Interviewer: A phenylalanine on one of the target's strands meets two of the nanobody's loops. What are the molecules?

The target, a DUF6916 domain-containing protein from Capsulimonas: MSVTILLSHATAEDFSPLLNTEFSIATDDGGSAQVTLSDVKSVGVAMANARQPFVLTFTGTPGLVLPQRIYRISHPGVNDIEIFIVPIAATAQATTYEAIFS

The starting nanobody: QVQLQESGGGLVQAGGSLRLSCAASGNLSGVISMGWYRQAPGKEREFVASINYRDFTEYADSVKGRFTISRDNAKNTVYLQMNSLKPEDTAVYYCAVIKLGRGSPGEPYTYWGQGTQVTVSS

The two are predicted to dock like this:
Amino acid sequence: MSVTILLSHATAEDFSPLLNTEFSIATDDGGSAQVTLSDVKSVGVAMANARQPFVLTFTGTPGLVLPQRIYRISHPGVNDIEIFIVPIAATAQATTYEAIFS
Amino acid sequence: QVQLQESGGGLVQAGGSLRLSCAASGNLSGVISMGWYRQAPGKEREFVASINYRDFTEYADSVKGRFTISRDNAKNTVYLQMNSLKPEDTAVYYCAVIKLGRGSPGEPYTYWGQGTQVTVSS
């Protein structure tokens, strides 16, 4: 059963059940890159009547690094969503990305 | 909002070097990335280099190995060291800053500088 995530109201708790599961990121060439949701972290301070900000961390295989931009991401348990994803590390072991929800 | 001031452009012979600077001021909260784009006459603006809030850098293939981007957070300034310059590097170079607005996810918005001319003579 898939869950609908509305980005304007999304919370860290919407993503916590998806920790350590694989997402697909649609690439410009019509293919996809596979990444794992490796961390969900609340950050900063929630303002009155506002969502607590949070950051998603995705980990991918080493090699080609996706440039920062809005990507459509897919997961069998969730509707497709479009989020801005930023590369933060590329090592021999992994590529790492963040998506900031503030 | 955000104001960007480029400097360091000019005329240089092929094989030479230049260092561009871009100082950012104004409301810098939510800045995630700073970088450089360039536009030659009659061509589309193209990406050159960027550095993000985690100090991760990216370069266009055409400049990789010759150009180096860096920043000085205390001065809110990003630099582009351009070495081994070629006539095809001739362009107006624009500083760019990407901010995320509030919301979920924040919408990215790009602020542009006025540009600085780089001319590489053969």

Designer: That is the target's F84, touched by binder loops CDR1 and CDR3, while CDR2 lies along target residues V86 to A90. Numbering is sequential, not an antibody scheme. Every complex here is a model, and every binding outcome a prediction.

Interviewer: Binder I32 rests on F84, while binder N52 touches target V86 and hydrogen-bonds to P87's backbone. True or false: I32K/N52P binds about as well as the starting design?

Designer: False; it is predicted to bind far worse, with no reliable placement. A charge beside F84 or proline's loss of the hydrogen bond could be responsible.

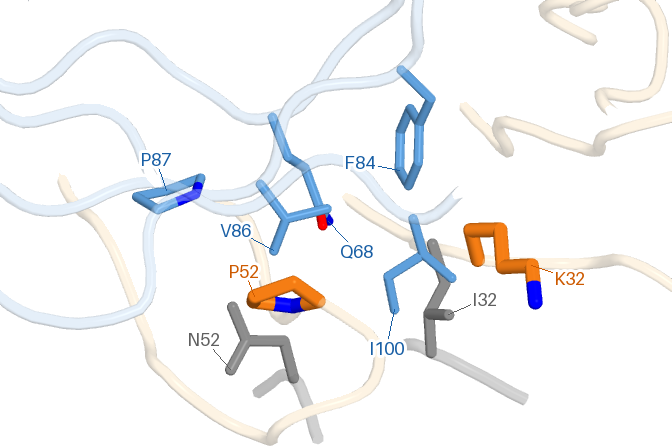
I32K/N52P near target F84, V86 and P87, with old side chains gray, new ones orange and target residues blue. In every panel, a dashed line is a polar contact in that particular model; the text goes by what most predictions agree on, which may be fewer bonds.

Interviewer: In CDR3, S104 hydrogen-bonds to target S8 and R51. Is S104N harmful or helpful?

Designer: Helpful, the prediction says, so it becomes the current lead. N104 holds no lasting contact, and binder N52 leaves V86. But binder I98 now meets F84, and binder P105 forms a backbone hydrogen bond with it, so the loop may settle more favorably.

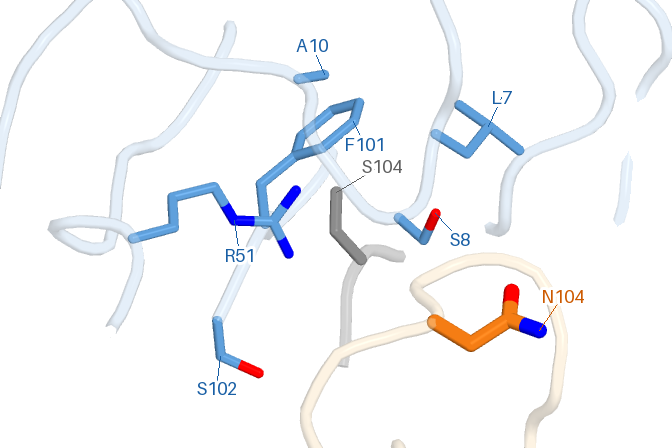
S104N near target S8 and R51.

Interviewer: Binder I32 and I98 both touch F84. Does I32T/I98M make a better or worse binder?

Designer: A worse one, as modelled. Both still reach F84, and binder N104 meets target F101, but P105 loses F101 and its backbone bond. That shift may be the cost.

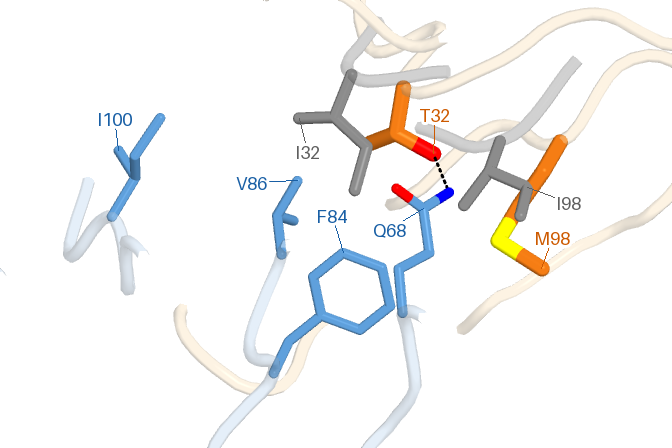
I32T/I98M near target F84 and V86.

Interviewer: I32F/P105M replaces the isoleucine on F84 and the proline bonded to it. It matches the current lead: true or false?

Designer: False; predicted binding is far worse, and no dependable pose emerges. Either larger side chain might crowd the interface.

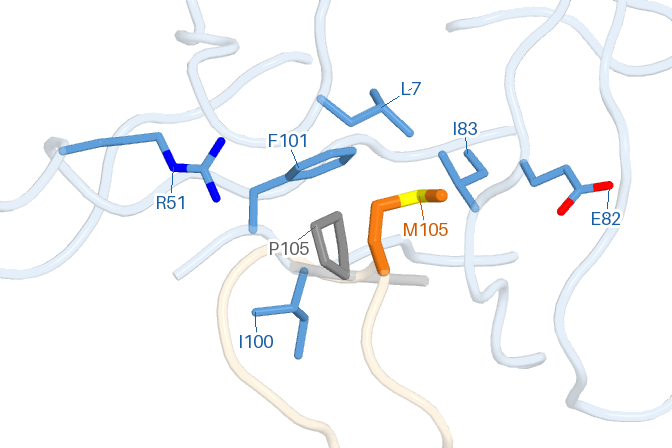
P105M near target L7, I83 and F101.

Interviewer: CDR1's S33 hydrogen-bonds to target Q68. Does S33L harm or help?

Designer: It harms predicted binding greatly. Leucine lies against Q68 but cannot form that bond. Binder S50 and N52 bond to Q68 instead, and N52 regains V86, so the contacts don't readily explain so large a drop.

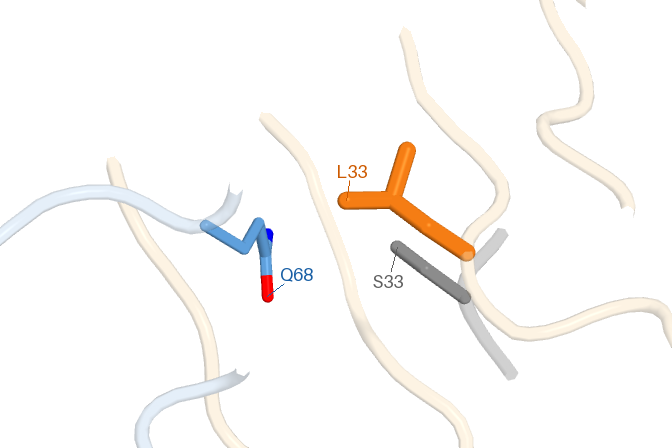
S33L beside target Q68.

Interviewer: CDR2's F56 covers target V65 and P87 through A90. Better or worse with F56I?

Designer: Far worse in the prediction, which finds no convincing arrangement. A shorter, branched side chain probably cannot span this patch as a flat ring does.

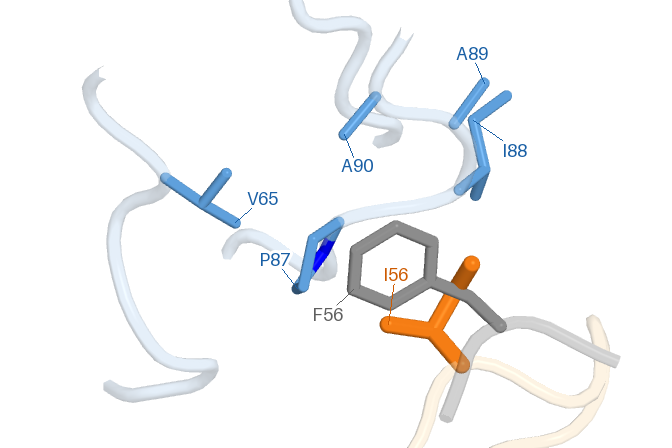
F56I near target V65, P87, I88, A89 and A90.

Interviewer: Binder G30 has no stable contact, and P108 sits on target I70 and F84. Suppose I claim G30L/P108V binds like the current lead.

Designer: False; it is predicted to bind better and is carried forward. V108 keeps both contacts, while L30 grazes target S102. Binder L100 gains target I100, and binder G103 changes how it bonds to S102. Closer hydrophobic packing may help, though neither replacement can be credited alone.

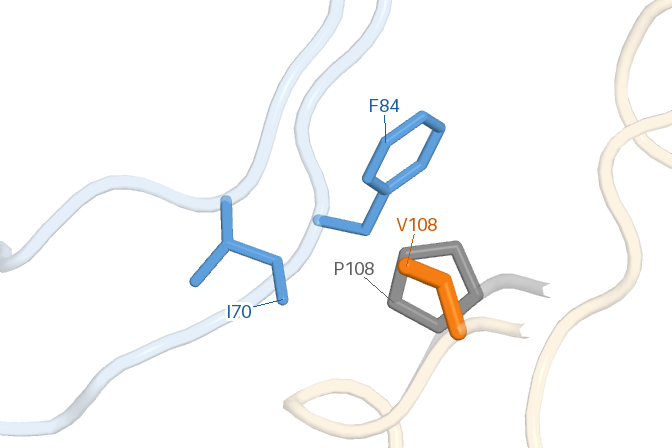
P108V beside target I70 and F84.

Interviewer: Binder R102 brushes target S102. P105 nestles against target L7, I83 and F101, besides bonding to F84. Is R102Y/P105A harmful or helpful?

Designer: Harmful, by prediction. Y102 only skims target R51 and S102, and A105 keeps just a faint touch on L7. Losing proline's packing and backbone bond is a plausible cause.

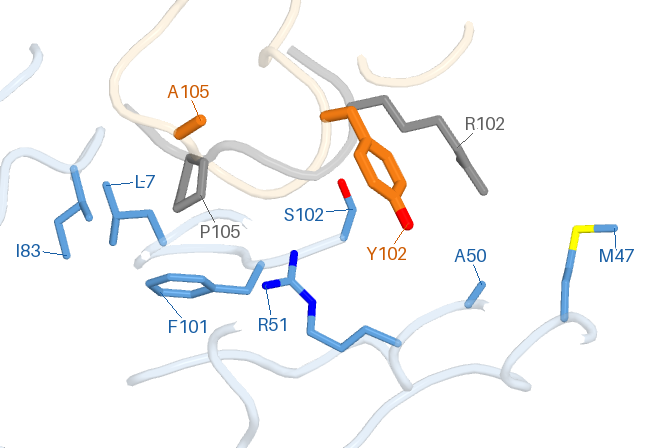
R102Y/P105A near target L7, R51, F101 and S102.

Interviewer: Binder I98 leans on F84. Does I98W bind better or worse?

Designer: Neither; predicted binding stays comparable, and we keep the current lead. Tryptophan hardly reaches F84 or target Q68, suggesting that close packing here is dispensable.

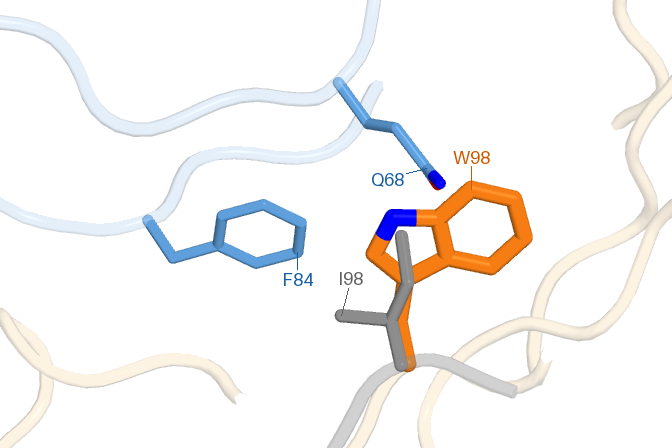
I98W near target Q68 and F84.

Interviewer: Binder G106 lightly touches target L7, I70, E82 and I83. True or false: G106T makes little difference?

Designer: False; it is expected to bind far worse, and its position on the target is uncertain. There may be no room for a side chain, or the loop may need glycine's flexibility.

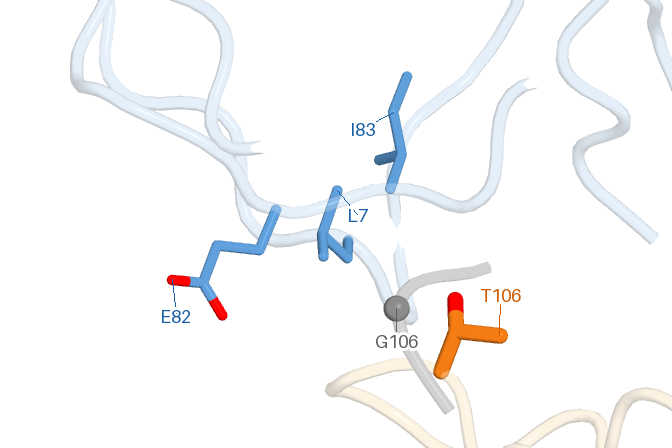
G106T, overlaid on the current lead's pose, near target L7, E82 and I83.

Interviewer: Binder E58 lies against target P67, and P105 against L7, I83 and F101. Is E58D/P105L harmful or helpful?

Designer: Very harmful, in the model. The shorter D58 scarcely reaches P67. L105 contacts target I83, I100 and F101 but loses L7 and the F84 bond. Binder G103 lets go of S102, and V108 of I70, suggesting a displaced CDR3.

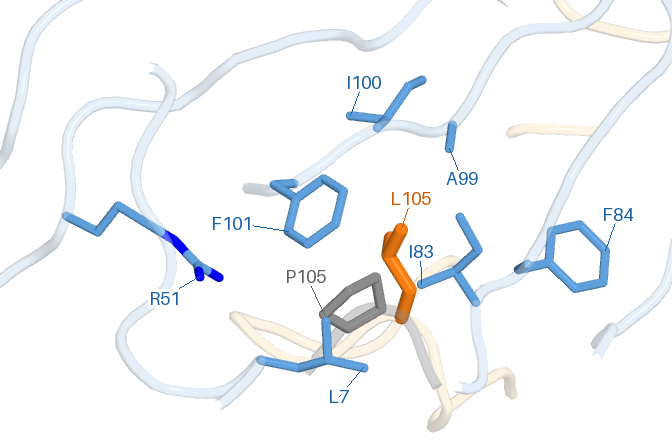
P105L near target L7, I83, I100 and F101.

Interviewer: What about I32E, replacing the isoleucine on F84: better or worse?

Designer: Worse, as predicted. Glutamate still touches F84, and binder G103 gains a bond to S102's backbone, but a charge probably suits this oily surface poorly.

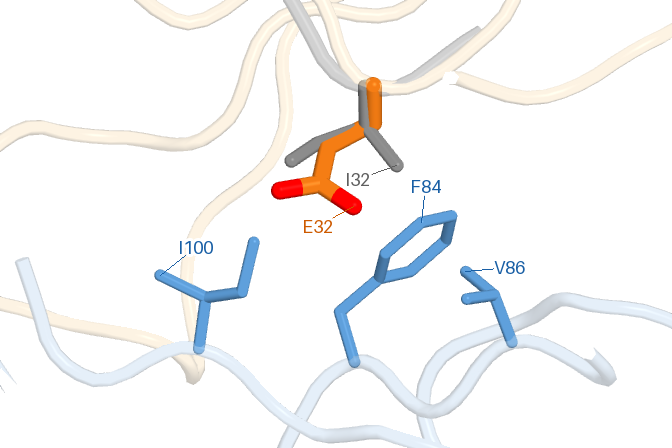
I32E near target F84, V86 and I100.

Interviewer: Now P105L alone, at the proline touching L7, I83, F84 and F101. Is it true that it equals the current lead?

Designer: No; it is computed to bind far worse. Leucine retains only L7, while binder I98 loses F84 and G103 loses S102. This replacement suffices for a large drop, probably because its bulk unseats the loop.

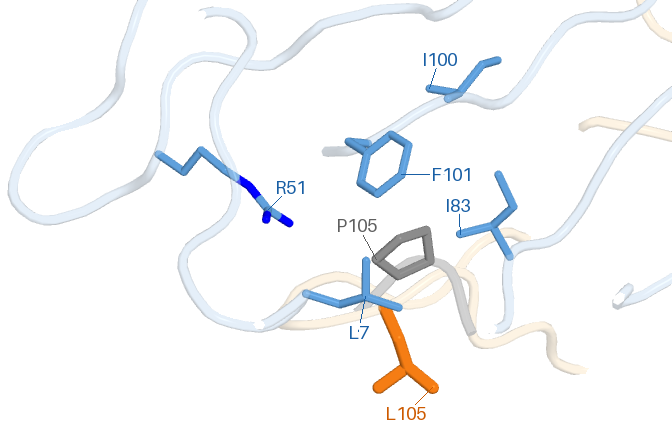
P105L near target L7, I83 and F101.

Interviewer: Binder F56 spans V65 and P87 through A90. Does F56Y harm or help?

Designer: Neither, the prediction suggests, so phenylalanine stays. Tyrosine gives up V65 and A90 but holds target P87, I88 and A89. Given the isoleucine result, the aromatic ring seems to be what matters.

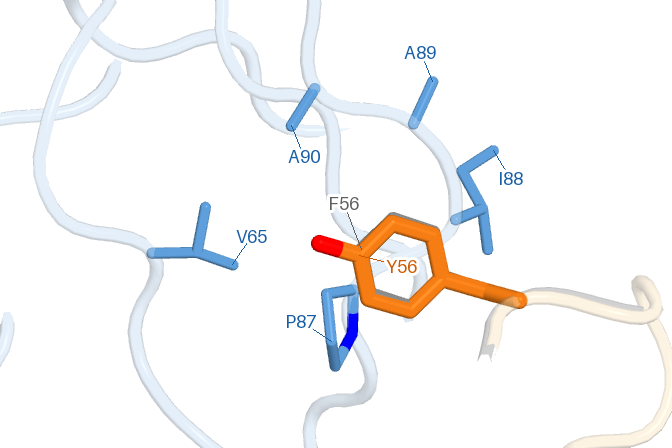
F56Y near target P87, I88 and A89.

Interviewer: Binder L100 touches target F84 and I100, and P105 has its usual neighbors. Is L100Q/P105S better or worse?

Designer: Neither; it is modelled as comparable and isn't kept. Q100 trades packing for a hydrogen bond to target I100's backbone. S105 retains F101 and the F84 bond, which alanine and leucine lost. Proline thus looks replaceable if that bond survives, though Q100 may be compensating.

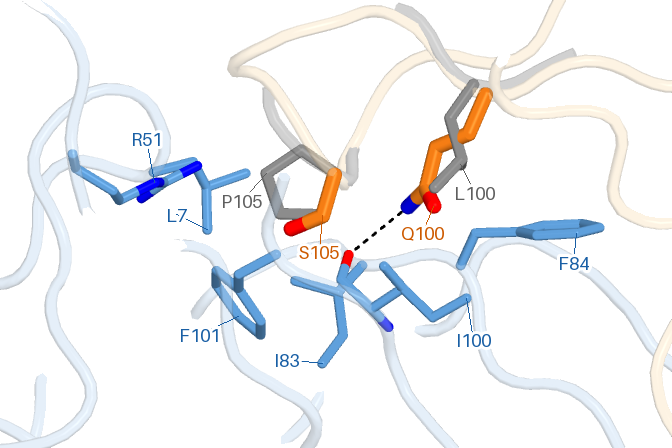
L100Q/P105S near target F84, I100 and F101.

Interviewer: Binder G103's backbone bonds to target R51 and S102. True or false: G103R binds about equally?

Designer: True, as predicted, so the current lead stands. Arginine keeps the backbone bond to R51 and drops S102, while binder N104 meets L7. A contact made through the backbone may care little about the side chain.

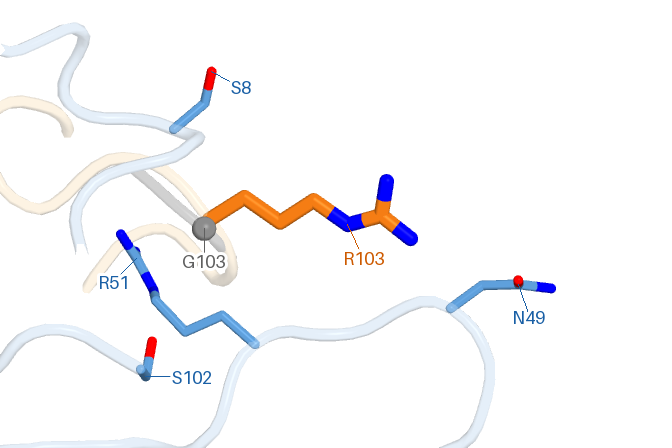
G103R near target R51 and S102.

Interviewer: Binder I32 touches only F84. Is I32M harmful or helpful?

Designer: Helpful, by prediction, and it becomes the current lead. Methionine keeps F84 and also reaches target I100. Its long, flexible, uncharged chain seems well suited to bridging these hydrophobic residues.

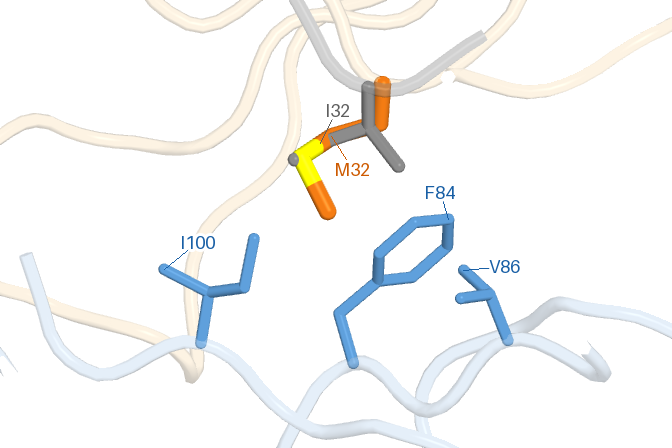
M32, from I32M, near target F84 and I100.

Interviewer: Binder S33 bonds to Q68, and E58 rests on P67. Does S33L/E58L make a better or worse binder?

Designer: Neither; predicted binding is comparable, so it isn't adopted. L33 touches Q68 and F84, binder S50 bonds to Q68, and L58 keeps P67. S33L was very costly earlier, so its effect seems to depend on context, whether L58 or the replacements adopted since.

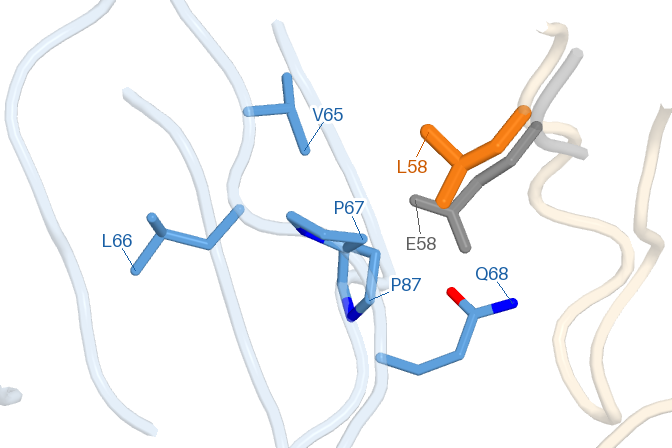
E58L near target V65, P67 and Q68.

Interviewer: Which design is best overall?

Designer: The one carrying G30L/I32M/S104N/P108V. It is predicted to bind far better than the starting design, and its interface is modelled with confidence.

Its sequence: QVQLQESGGGLVQAGGSLRLSCAASGNLSLVMSMGWYRQAPGKEREFVASINYRDFTEYADSVKGRFTISRDNAKNTVYLQMNSLKPEDTAVYYCAVIKLGRGNPGEVYTYWGQGTQVTVSS

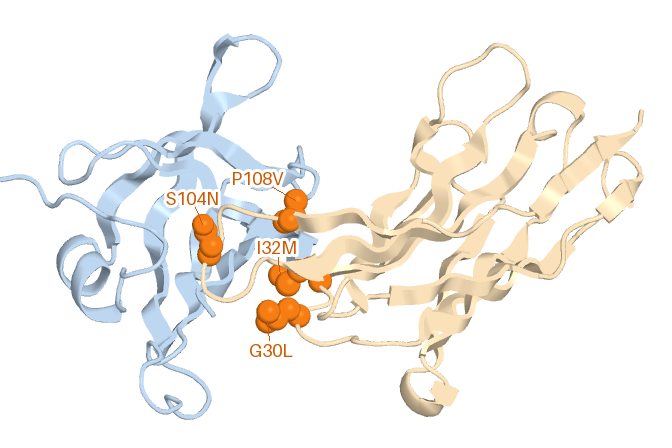
The final complex, target pale blue and binder pale orange, with side chains that differ from the start as orange spheres.

Interviewer: What does this target want from a binder?

Designer: The predictions favor hydrophobic side chains around the target's F84, supplied by binder M32, I98, L100 and V108, with methionine also reaching target I100. They favor an aromatic ring at binder position 56, over target P87 to A89. Nearby, binder N52 bonds to P87's backbone, while Y53 hydrogen-bonds and R54 forms a salt bridge to target E98, though none of the three is varied alone.

In CDR3, they favor asparagine over serine at 104, glycine at 106, and a compact residue at 105 that keeps the backbone bond to F84. Serine is the safer choice at binder position 33, facing target Q68. They disfavor a charge at 32, isoleucine at 56, bulk at 105 and threonine at 106.